# A nanobody against a *Fusobacterium* exonuclease: the interface, residue by residue

## The target and its site

The target is an exonuclease from *Fusobacterium*, an enzyme that trims nucleic acids from their ends; the chain used here may be a single domain of it.

Target sequence: MKILYLDTETTGLTYRSTIIQLAAIVEIDGEIKETINLYCAPFPDSDISEEALSITKFTREEIFQFDSPQVVCQTFTQILGKYVDKYNKNDKFIVIGHNVKFDLDMLRNWAYRCNERFIASYIDFKNEFDTLAFTKCLKILGRLPQTENNKLETLCQAFQIPLENAHNALADTIAAKDLYHYLQNK

The binder is a nanobody of 123 residues, numbered sequentially along the chain rather than by an antibody scheme.

Starting nanobody: QVQLVESGGGLVQAGGSLRLSCTASGRTSGIKDMAWFRQAPGKERDRVSAIDWDTGTTWYHDSVKGRFTISRDNAKNTVYLQMNSLKPEDTAVYYCAAVAEDEDDPPDVDVYWGQGTQVTVSS

Folding the sequences together gives this model.
């Protein structure tokens, strides 16, 4: 099974927002193969929320010094192409993350704006595994204790999963991977 | 849908050359790349060469590097495989494949295959 653990930091929450950090972990048949941590400049016409930047601790000046979205997208898809046969329609990564549909929607739009219209050759955008949704299910079934909320940071603290730099996409990706493994044993 | 038709196969002596053609028809506007595959009797289908439809970037299997050249004619929706210095080991059915955007379900892609053309290299 080919798993891609995924998290992004973005300039906001709308369709005009964009990715500024793209983090992922490649796992093939239970073995970690590669860690991805890419920084991306906004498109010239992207909306940039100052609230979003303050949460991520990036400055406006920093994000415009990152590599262009096109370069970052090409790098990302080249890495995925090392593990996936794009001539097999069923050979795709299953994506895992916390509230991960947001990240998948952002990733798909970002790739399209980069003129990468075939990212669905590598990633299954229809069958994601969301640790937020799974946590909710396990709590309803009585298999997990209640917590203050279902935010990744709260769950990591409650279940003693390390998260040293919350709101950094790589740190959050690692934590979501560890949360996934914790939850699947419940 | 996309249809792919291969041509140009045949019988050739070792050291000879052949040029394969694959013409795409139908809904060709969404094609991302095209590739040549081959399948020898009793073996799995292997990728031989590929070309990115937008950039023209090419890829070659190590066993054919320096001998085979993939190219594209945009006006004709056609890709070519020029096969030089042919060896008996190149004997196979050669298939054209294309990856294309699914216009009815844009998150998804489709993969299309031709019927194949026989290449036989005699010693």
């Amino acid at each position: 099974m080919k798993i891609l653990y995924l998290d992004t930091e973005t300039t906001g929450l709308t369709y005009r927002s964009t990715i500024i950090q793209l983090a992922a972990i490649v796992e093939i048949d239970g073995e970690i193969k590669e860690t991805i941590n890419l920084y991306c400049a906004p498109f010239p016409d992207s909306d940039i929320s100052e609230e979003a930047l303050s949460i991520t601790k990036f400055t406006r000046e920093e994000i415009f010094q990152f590599d262009s979205p096109q370069v970052v997208c090409q790098t990302f898809t080249q890495i995925l192409g090392k593990y996936v046969d794009k001539y097999n329609k069923n050979d795709k990564f299953i994506v895992i993350g916390h509230n991960v549909k947001f990240d998948l929607d952002m990733l798909r739009n970002w790739a399209y704006r980069c003129n990468e219209r075939f990212i669905a050759s590598y990633i299954d955008f229809k069958n994601e595994f969301d640790t937020l949704a799974f946590t909710k299910c396990l709590k309803i079934l009585g298999r997990l204790p209640q917590t203050e909320n279902n935010k990744l940071e709260t769950l990591c603290q409650a279940f003693q999963i390390p998260l040293e730099n919350a709101h950094n996409a790589l740190a959050d990706t690692i934590a979501a991977k560890d949360l996934y493994h914790y939850l699947q044993n419940k | 849908q996309v249809q792919l038709v291969e041509s140009g196969g045949g019988l050739v002596q070792a050291g000879g050359s052949l040029r394969l053609s694959c013409t795409a028809s139908g809904r060709t506007s969404g094609i991302k790349d095209m590739a040549w595959f081959r399948q020898a009797p009793g073996k799995e289908r292997d990728r031989v060469s590929a070309i990115d439809w937008d950039t023209g970037t090419t890829w070659y299997h190590d066993s054919v590097k320096g001998r085979f050249t993939i190219s594209r004619d945009n006006a004709k929706n056609t890709v070519y495989l020029q096969m030089n210095s042919l060896k008996p080991e190149d004997t196979a059915v050669y298939y054209c494949a294309a990856v294309a955007e699914d216009e009815d379900d844009p998150p998804d892609v489709d993969v299309y295959w031709g019927q194949g053309t026989q290449v036989t290299v005699s010693s």

The site is strongly basic. The target presents K86, K89, K92, R108, R117 and K126, with two aromatic residues, Y87 and F118, among them. The starting nanobody meets the charges with acids: D33 in CDR1, and E101, D105, D108 and D110 in CDR3. Its smaller nonpolar residues, A35, V99, V109 and V111, lie against the aromatics and their neighbors. Structures and outcomes alike are computed here; nothing has been measured in an assay. The starting nanobody is the first incumbent, and each mutant is compared with the incumbent of its moment.

## CDR3 and CDR1 around Y87, F118 and R117

The first mutant combines A100F, V109Y and D110E, all in CDR3. Under this variant, interaction with the target is predicted to be strongly disfavored, and the incumbent stays. In the incumbent, A100 only grazes the target's F118, V109 rests on F118 and S121, and D110 forms a salt bridge with K89. The mutant yields no placement reliable enough to read new contacts from. Glutamate keeps the charge at 110, so the bulk of two new aromatic rings is the likelier problem, though the three replacements are not separated.

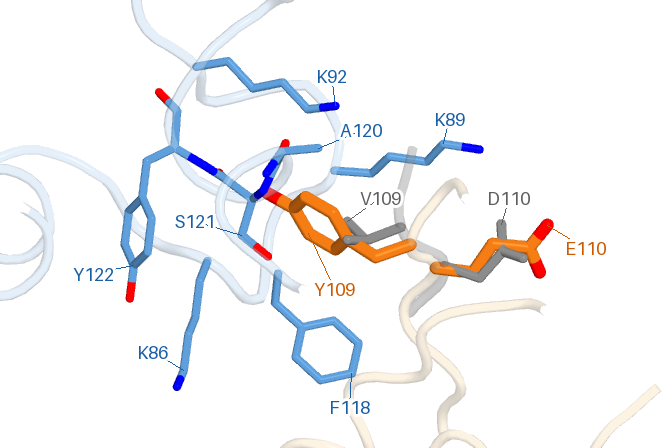
Close-up of V109Y and D110E laid onto the earlier design's pose, with the old side chains gray, the new ones orange, and target residues including K89, F118 and S121 in blue. Only one of the repeated predictions is pictured each time, with dashes for its possible hydrogen bonds; some don't hold up in repeat predictions, and the text doesn't count them.

D33I in CDR1 joins P107I and V109S in CDR3. Together, within the binding region of the binder, they strongly disfavor binding to the target in the prediction, so none is kept. D33 makes a salt bridge with the target's K86 and a hydrogen bond to Y87, P107 sits on R108, and V109 covers F118 and S121. The model finds no dependable arrangement for the replacements. Isoleucine cannot answer the charge of K86, which probably contributes.

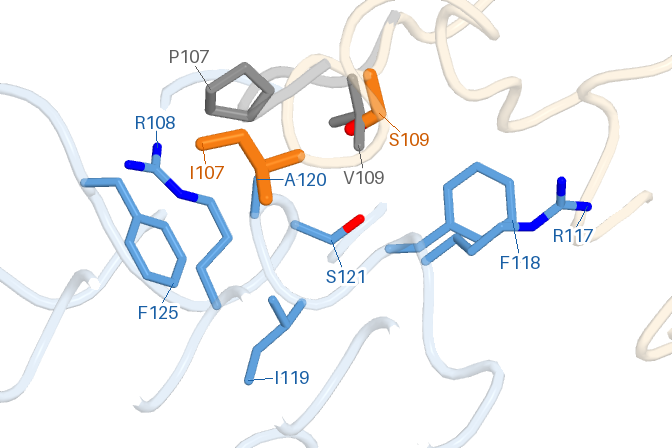
Close-up of V109S and P107I laid onto the earlier design's pose, with target residues including R108, F118 and S121.

A35V, E101G and D105G form the next mutant. The set is a large predicted loss for binding, and the incumbent is unchanged. A35 lies against the target's Y87, E101 pairs with R117 while touching F118, and D105 pairs with K126. The mutant's pose is too uncertain to show what replaces these contacts. Glycine has no side chain to offer either basic residue, a plausible reason for the drop, but A35V is not tested apart from it.

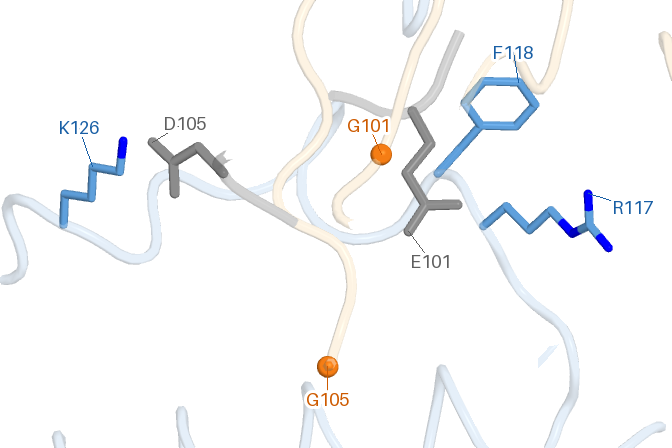
Close-up of E101G and D105G, with the target's R117, F118 and K126.

## The acidic stretch of CDR3 beside the lysines

D108Y, D110S and V111I change three neighboring positions. Under this variant, interaction with the target is expected to be strongly disfavored; the incumbent holds. D108 bridges to the target's K92 and K126, D110 to K89, and V111 packs against Y87 and K89. No trustworthy pose emerges for the new side chains. Losing two acids at once from a lysine-rich edge may be costly, though V111I could also play a part.

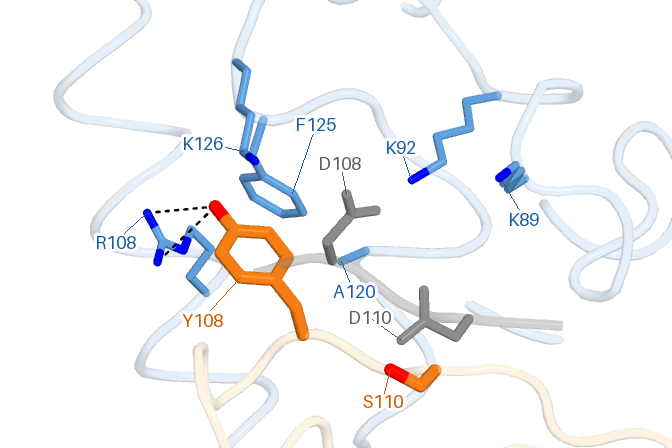
Close-up of D108Y and D110S, with target residues including K89, K92 and K126.

D108Y, V109F and D110N follow, again as a group. Within the binding region, they strongly disfavor binding to the target by the model's estimate, and all three are dropped. The same salt bridges to the target's K89, K92 and K126 are at stake, along with V109's packing on F118 and S121. The mutant again lacks a settled pose. Neither tyrosine nor asparagine carries a negative charge for these lysines, which may explain part of the result.

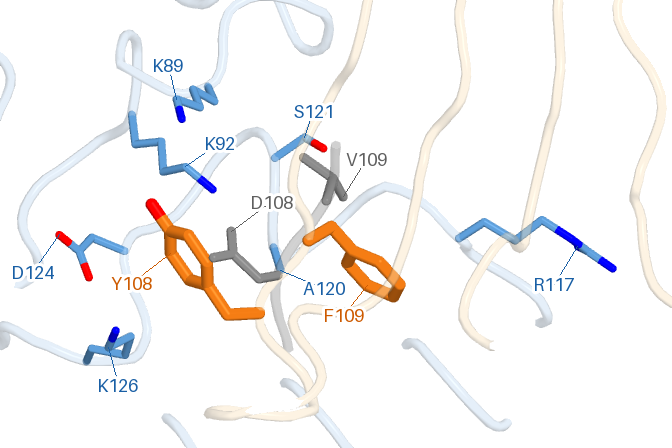
Close-up of D108Y and V109F, with target residues including K89, K92, S121 and K126.

## Position 107, over R108 and F125

P107F is a single replacement in CDR3. It is a large predicted gain for binding, and F107 is carried forward in a new incumbent. Proline touches only the target's R108; phenylalanine keeps that contact and adds I119, A120 and F125. Elsewhere, K32 exchanges its salt bridge with E116 for a side-chain hydrogen bond to the backbone of R117, D33 reaches F118, and D52 takes up a salt bridge with R117 as E101 gives its own up. V99 leaves K86. The larger nonpolar surface at 107 is the likely source of the gain.

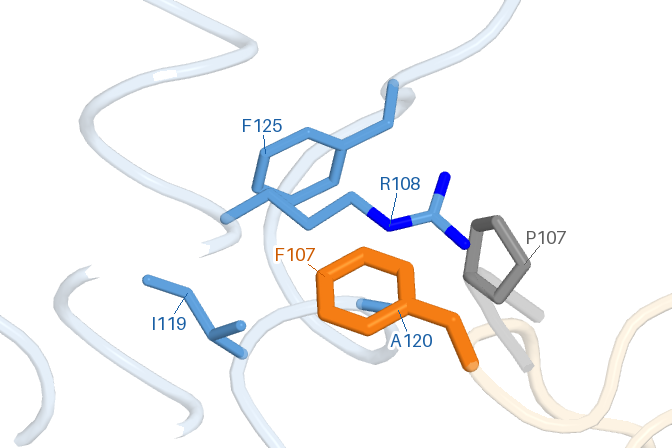
Close-up of P107F, with the target's R108, I119, A120 and F125.

## Valines 99 and 111, against Y87

V99L lengthens a nonpolar side chain. Under this variant, interaction with the target is predicted to be disfavored, and V99 remains. Valine packs on the target's Y87 and F118; leucine keeps Y87 but exchanges F118 for K86. D33 also loses its packing on Y87, D54 its contact with R117, and V109 its contact with S121. The extra bulk probably fits less well here.

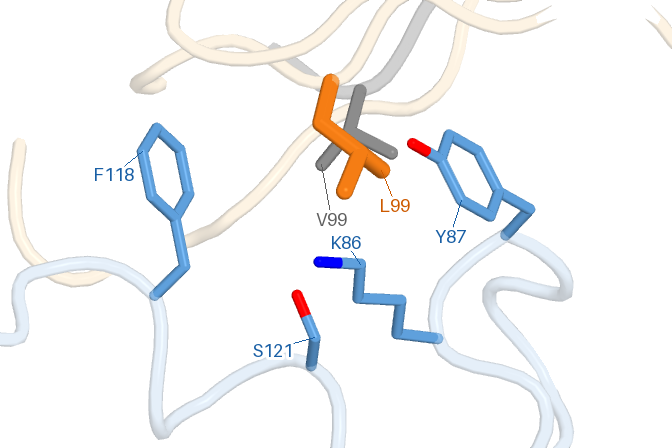
Close-up of V99L, with the target's K86, Y87, F118 and S121.

V111N puts an amide where a nonpolar side chain was. Within the binding region, it disfavors binding to the target in the prediction, and V111 is retained. Asparagine still touches the target's Y87 and K89 and adds N88, so contact is not what is missing. A polar group is probably a poorer partner for the ring of Y87.

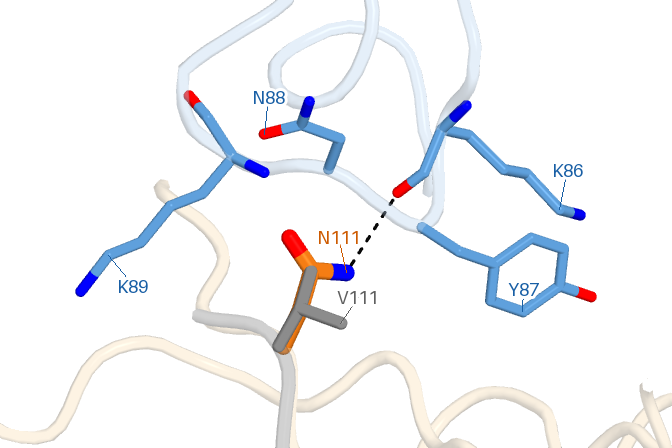
Close-up of V111N, with the target's K86, Y87, N88 and K89.

## The acids, the nonpolar center and CDR1

D33F, D105N and D108I each replace an acid. The combination is a large predicted loss for binding, and the incumbent stands. D33 pairs with the target's K86 and bonds to Y87, D105 now bridges to R108, and D108 holds K92 and K126. The mutant cannot be placed with confidence. Removing three negative charges from a basic surface is a reasonable explanation, without showing which matters most.

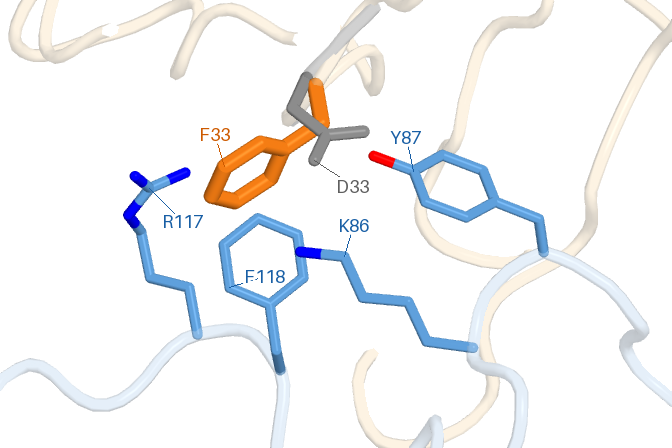
Close-up of D33F laid onto the earlier design's pose, with the target's K86, Y87, R117 and F118.

D105N, F107I and V109I come next. Under this variant, interaction with the target is modeled as strongly disfavored, so F107 and its neighbors remain. D105 pairs with the target's R108, F107 spans R108, I119, A120 and F125, and V109 lies on A120 and S121. The model offers no firm pose for the mutant. Isoleucine lacks the aromatic ring that covers this patch, one possible cause among three replacements.

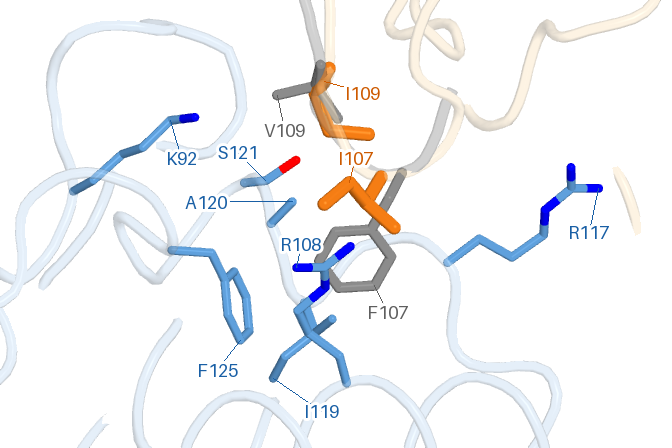
Close-up of F107I and V109I, with target residues including R108, I119, A120 and F125.

D108I is tried alone. Within the binding region, it strongly disfavors binding to the target according to the prediction, and D108 stays. The aspartate bridges to the target's K92 and K126 and also packs on K126; with isoleucine, the pose is no longer reliable. Isoleucine has nothing charged or polar to offer two lysines, a likely reason.

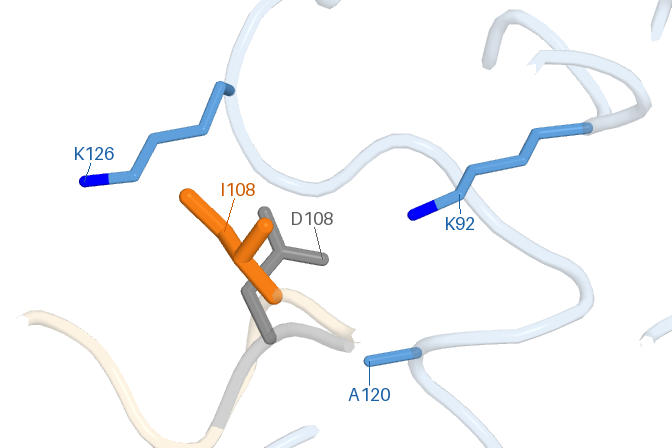
Close-up of D108I, with the target's K92, A120 and K126.

K32L in CDR1 is combined with D102S and D108Y in CDR3. The set is a predicted gain for binding, and all three replacements are carried forward beside F107. L32 keeps the packing on the target's R117 and F118 but loses lysine's hydrogen bond to the R117 backbone. Position 102 has no steady contact before or after. Y108 gives up the salt bridges with K92 and K126, packing on A120 and K126 instead. R47 gains a salt bridge with D85, while D110 loses its bridge to K89, V111 its packing on K89, and D54 its contact with R117. Removing lysine's positive charge from beside R117 may help, but the gain cannot be divided among the three.

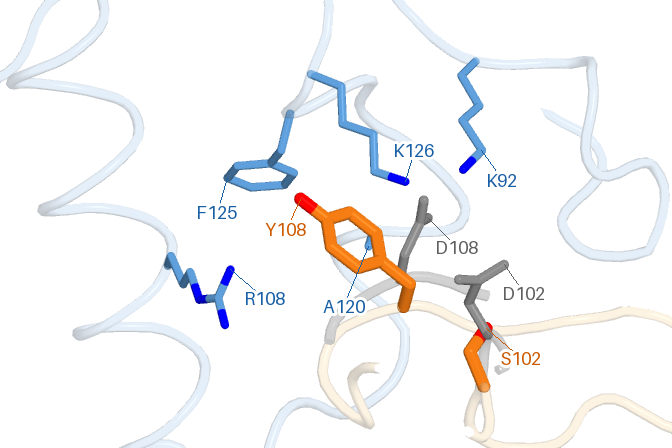
Close-up of D108Y and D102S, with target residues including K92, A120 and K126.

## Position 107 and its neighbors, with E101

S29F, F107W and Y108D are made together. Under this variant, interaction with the target is predicted to be disfavored, and the incumbent is kept. Position 29 has no steady contact either way. D108 recovers salt bridges with the target's K92 and K126, and D110 recovers K89; V109 also reaches A120, and V111 returns to K89. But W107 touches only R108, and the pairs R47–D85 and D105–R108 are lost. The missing nonpolar packing at 107 may outweigh the regained charge pairs.

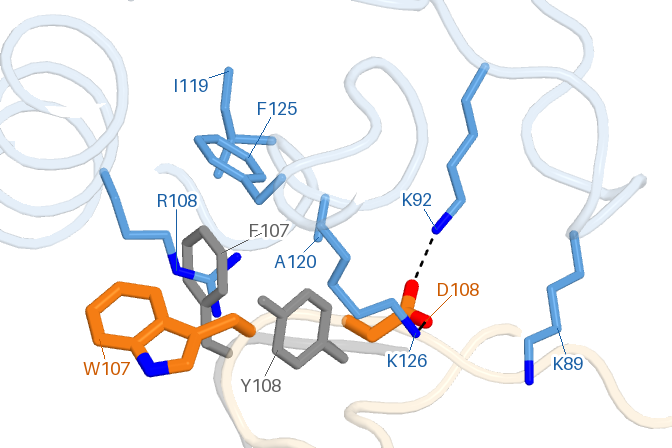
Close-up of F107W and Y108D, with target residues including K92, R108, I119, F125 and K126.

F107W is then made alone. Within the binding region, it strongly disfavors binding to the target in the computed ranking, and F107 stays. Tryptophan retains every contact of phenylalanine, on the target's R108, I119, A120 and F125. The only listed loss is D33's packing on Y87. These contacts do not account for so large a drop.

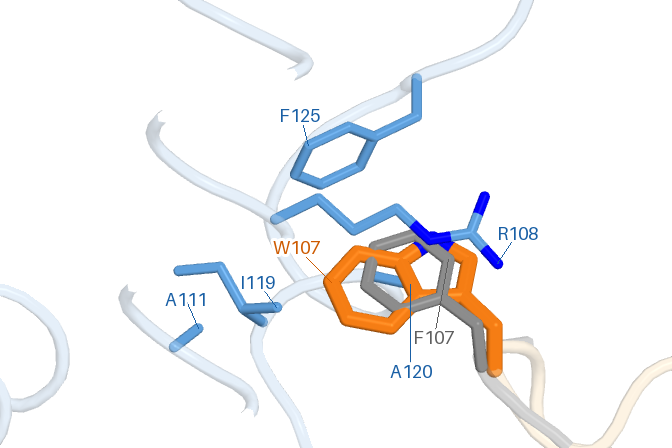
Close-up of F107W, with target residues including R108, I119, A120 and F125.

E101D shortens an acid by one carbon. It is a predicted loss for binding, and E101 is retained. Both side chains form a salt bridge with the target's R117, so the pairing itself survives. The shorter aspartate may simply hold it less comfortably.

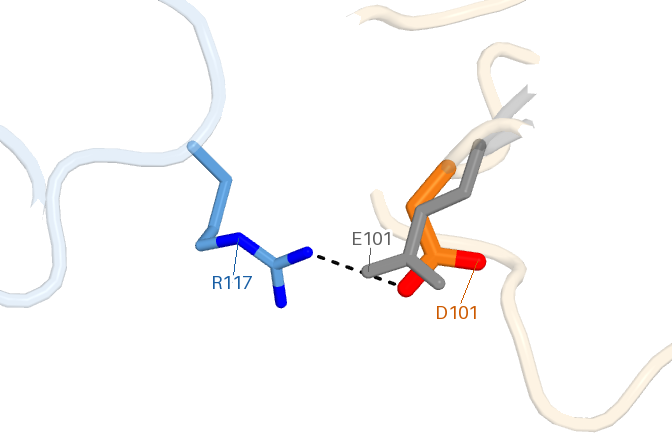
Close-up of E101D, with the target's R117.

F107Y adds just a hydroxyl to the ring. Under this variant, interaction with the target is forecast to be strongly disfavored, and phenylalanine remains. The confident packing on the target's R108, I119, A120 and F125 gives way to an unresolved pose. A polar group is probably unwelcome among these mostly nonpolar neighbors.

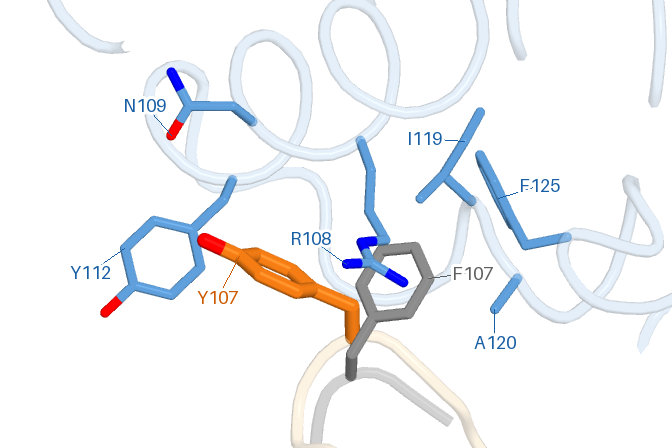
Close-up of F107Y, with target residues including R108, I119, A120 and F125.

D54S in CDR2 accompanies F107R and V109L in CDR3. Within the binding region, they strongly disfavor binding to the target as predicted, and none is adopted. D54 makes only slight contact with the target's R117, F107 packs as before, and V109 rests on S121. The mutant has no dependable pose. Arginine brings positive charge toward R108, a likely but unisolated problem.

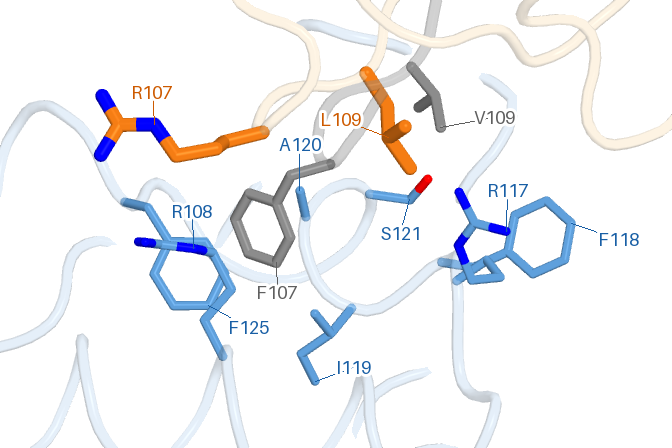
Close-up of F107R and V109L, with target residues including R108, I119, S121 and F125.

## Position 35, under Y87

A35S is a small polar replacement in CDR1. It is a predicted loss for binding, and alanine stays. A35 packs on the target's Y87, whereas S35 only skims it. R47 leaves D85 for a hydrogen bond to Y87 and now lies near the like-charged K86. E101 adds packing on R117, but D33 loses F118. The hydroxyl probably suits the ring of Y87 less well than alanine's methyl.

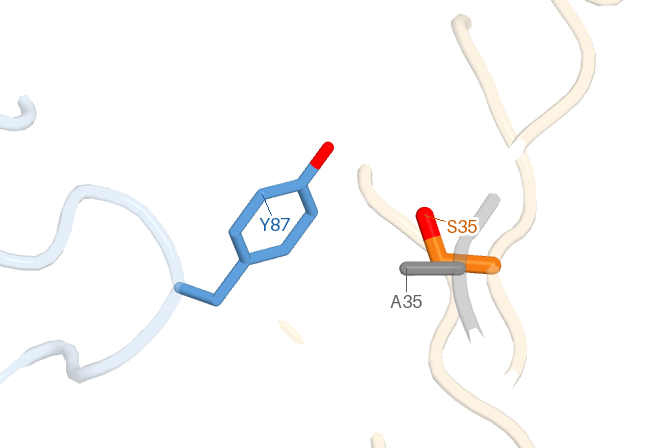
Close-up of A35S, with the target's Y87.

## The finished interface

The overall best is the incumbent carrying K32L, D102S, P107F and D108Y. It is predicted to bind far better than the starting nanobody, with moderate confidence in its modeled interface.

Final nanobody: QVQLVESGGGLVQAGGSLRLSCTASGRTSGILDMAWFRQAPGKERDRVSAIDWDTGTTWYHDSVKGRFTISRDNAKNTVYLQMNSLKPEDTAVYYCAAVAESEDDPFYVDVYWGQGTQVTVSS

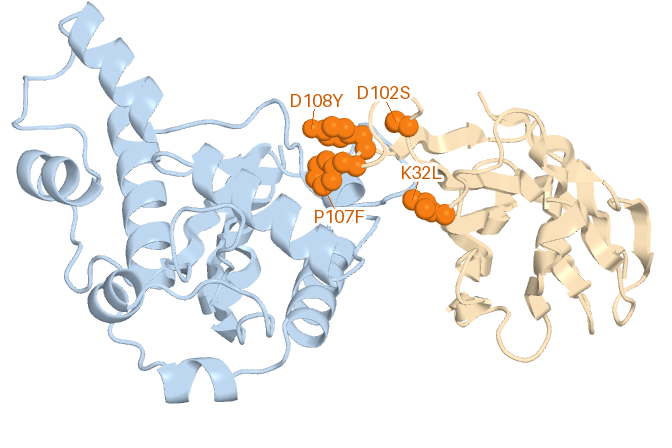
The whole final complex, with the target pale blue, the binder pale orange, and the side chains that differ from the start shown as orange spheres.

## What this target wants from a binder

The predictions favor a nonpolar aromatic at binder position 107, covering the target's R108, I119, A120 and F125. Phenylalanine does this; proline covers less, and tyrosine and tryptophan alone both fare far worse, tryptophan for no visible reason. Isoleucine and arginine fail there only in company.

Around Y87, the predictions favor small nonpolar side chains: alanine at 35 and valine at 99 and 111. Serine, leucine and asparagine, respectively, each lose when tested alone. Valine also persists at 109, although every alternative there arrives with other changes.

The basic residues want acids of the right length. Glutamate at 101 suits R117 better than aspartate does. D33 with K86 and D105 with R108 look valuable, but neither is tested alone. At 108, isoleucine alone is a poor choice; tyrosine belongs to the final design, yet it also appears in two losing groups, so its own value is unsettled. The same doubt covers leucine at 32 and serine at 102.

What to avoid, then, is polarity against Y87 or in the patch under 107, extra bulk at 99, and careless removal of the acids that face the target's lysines and arginines.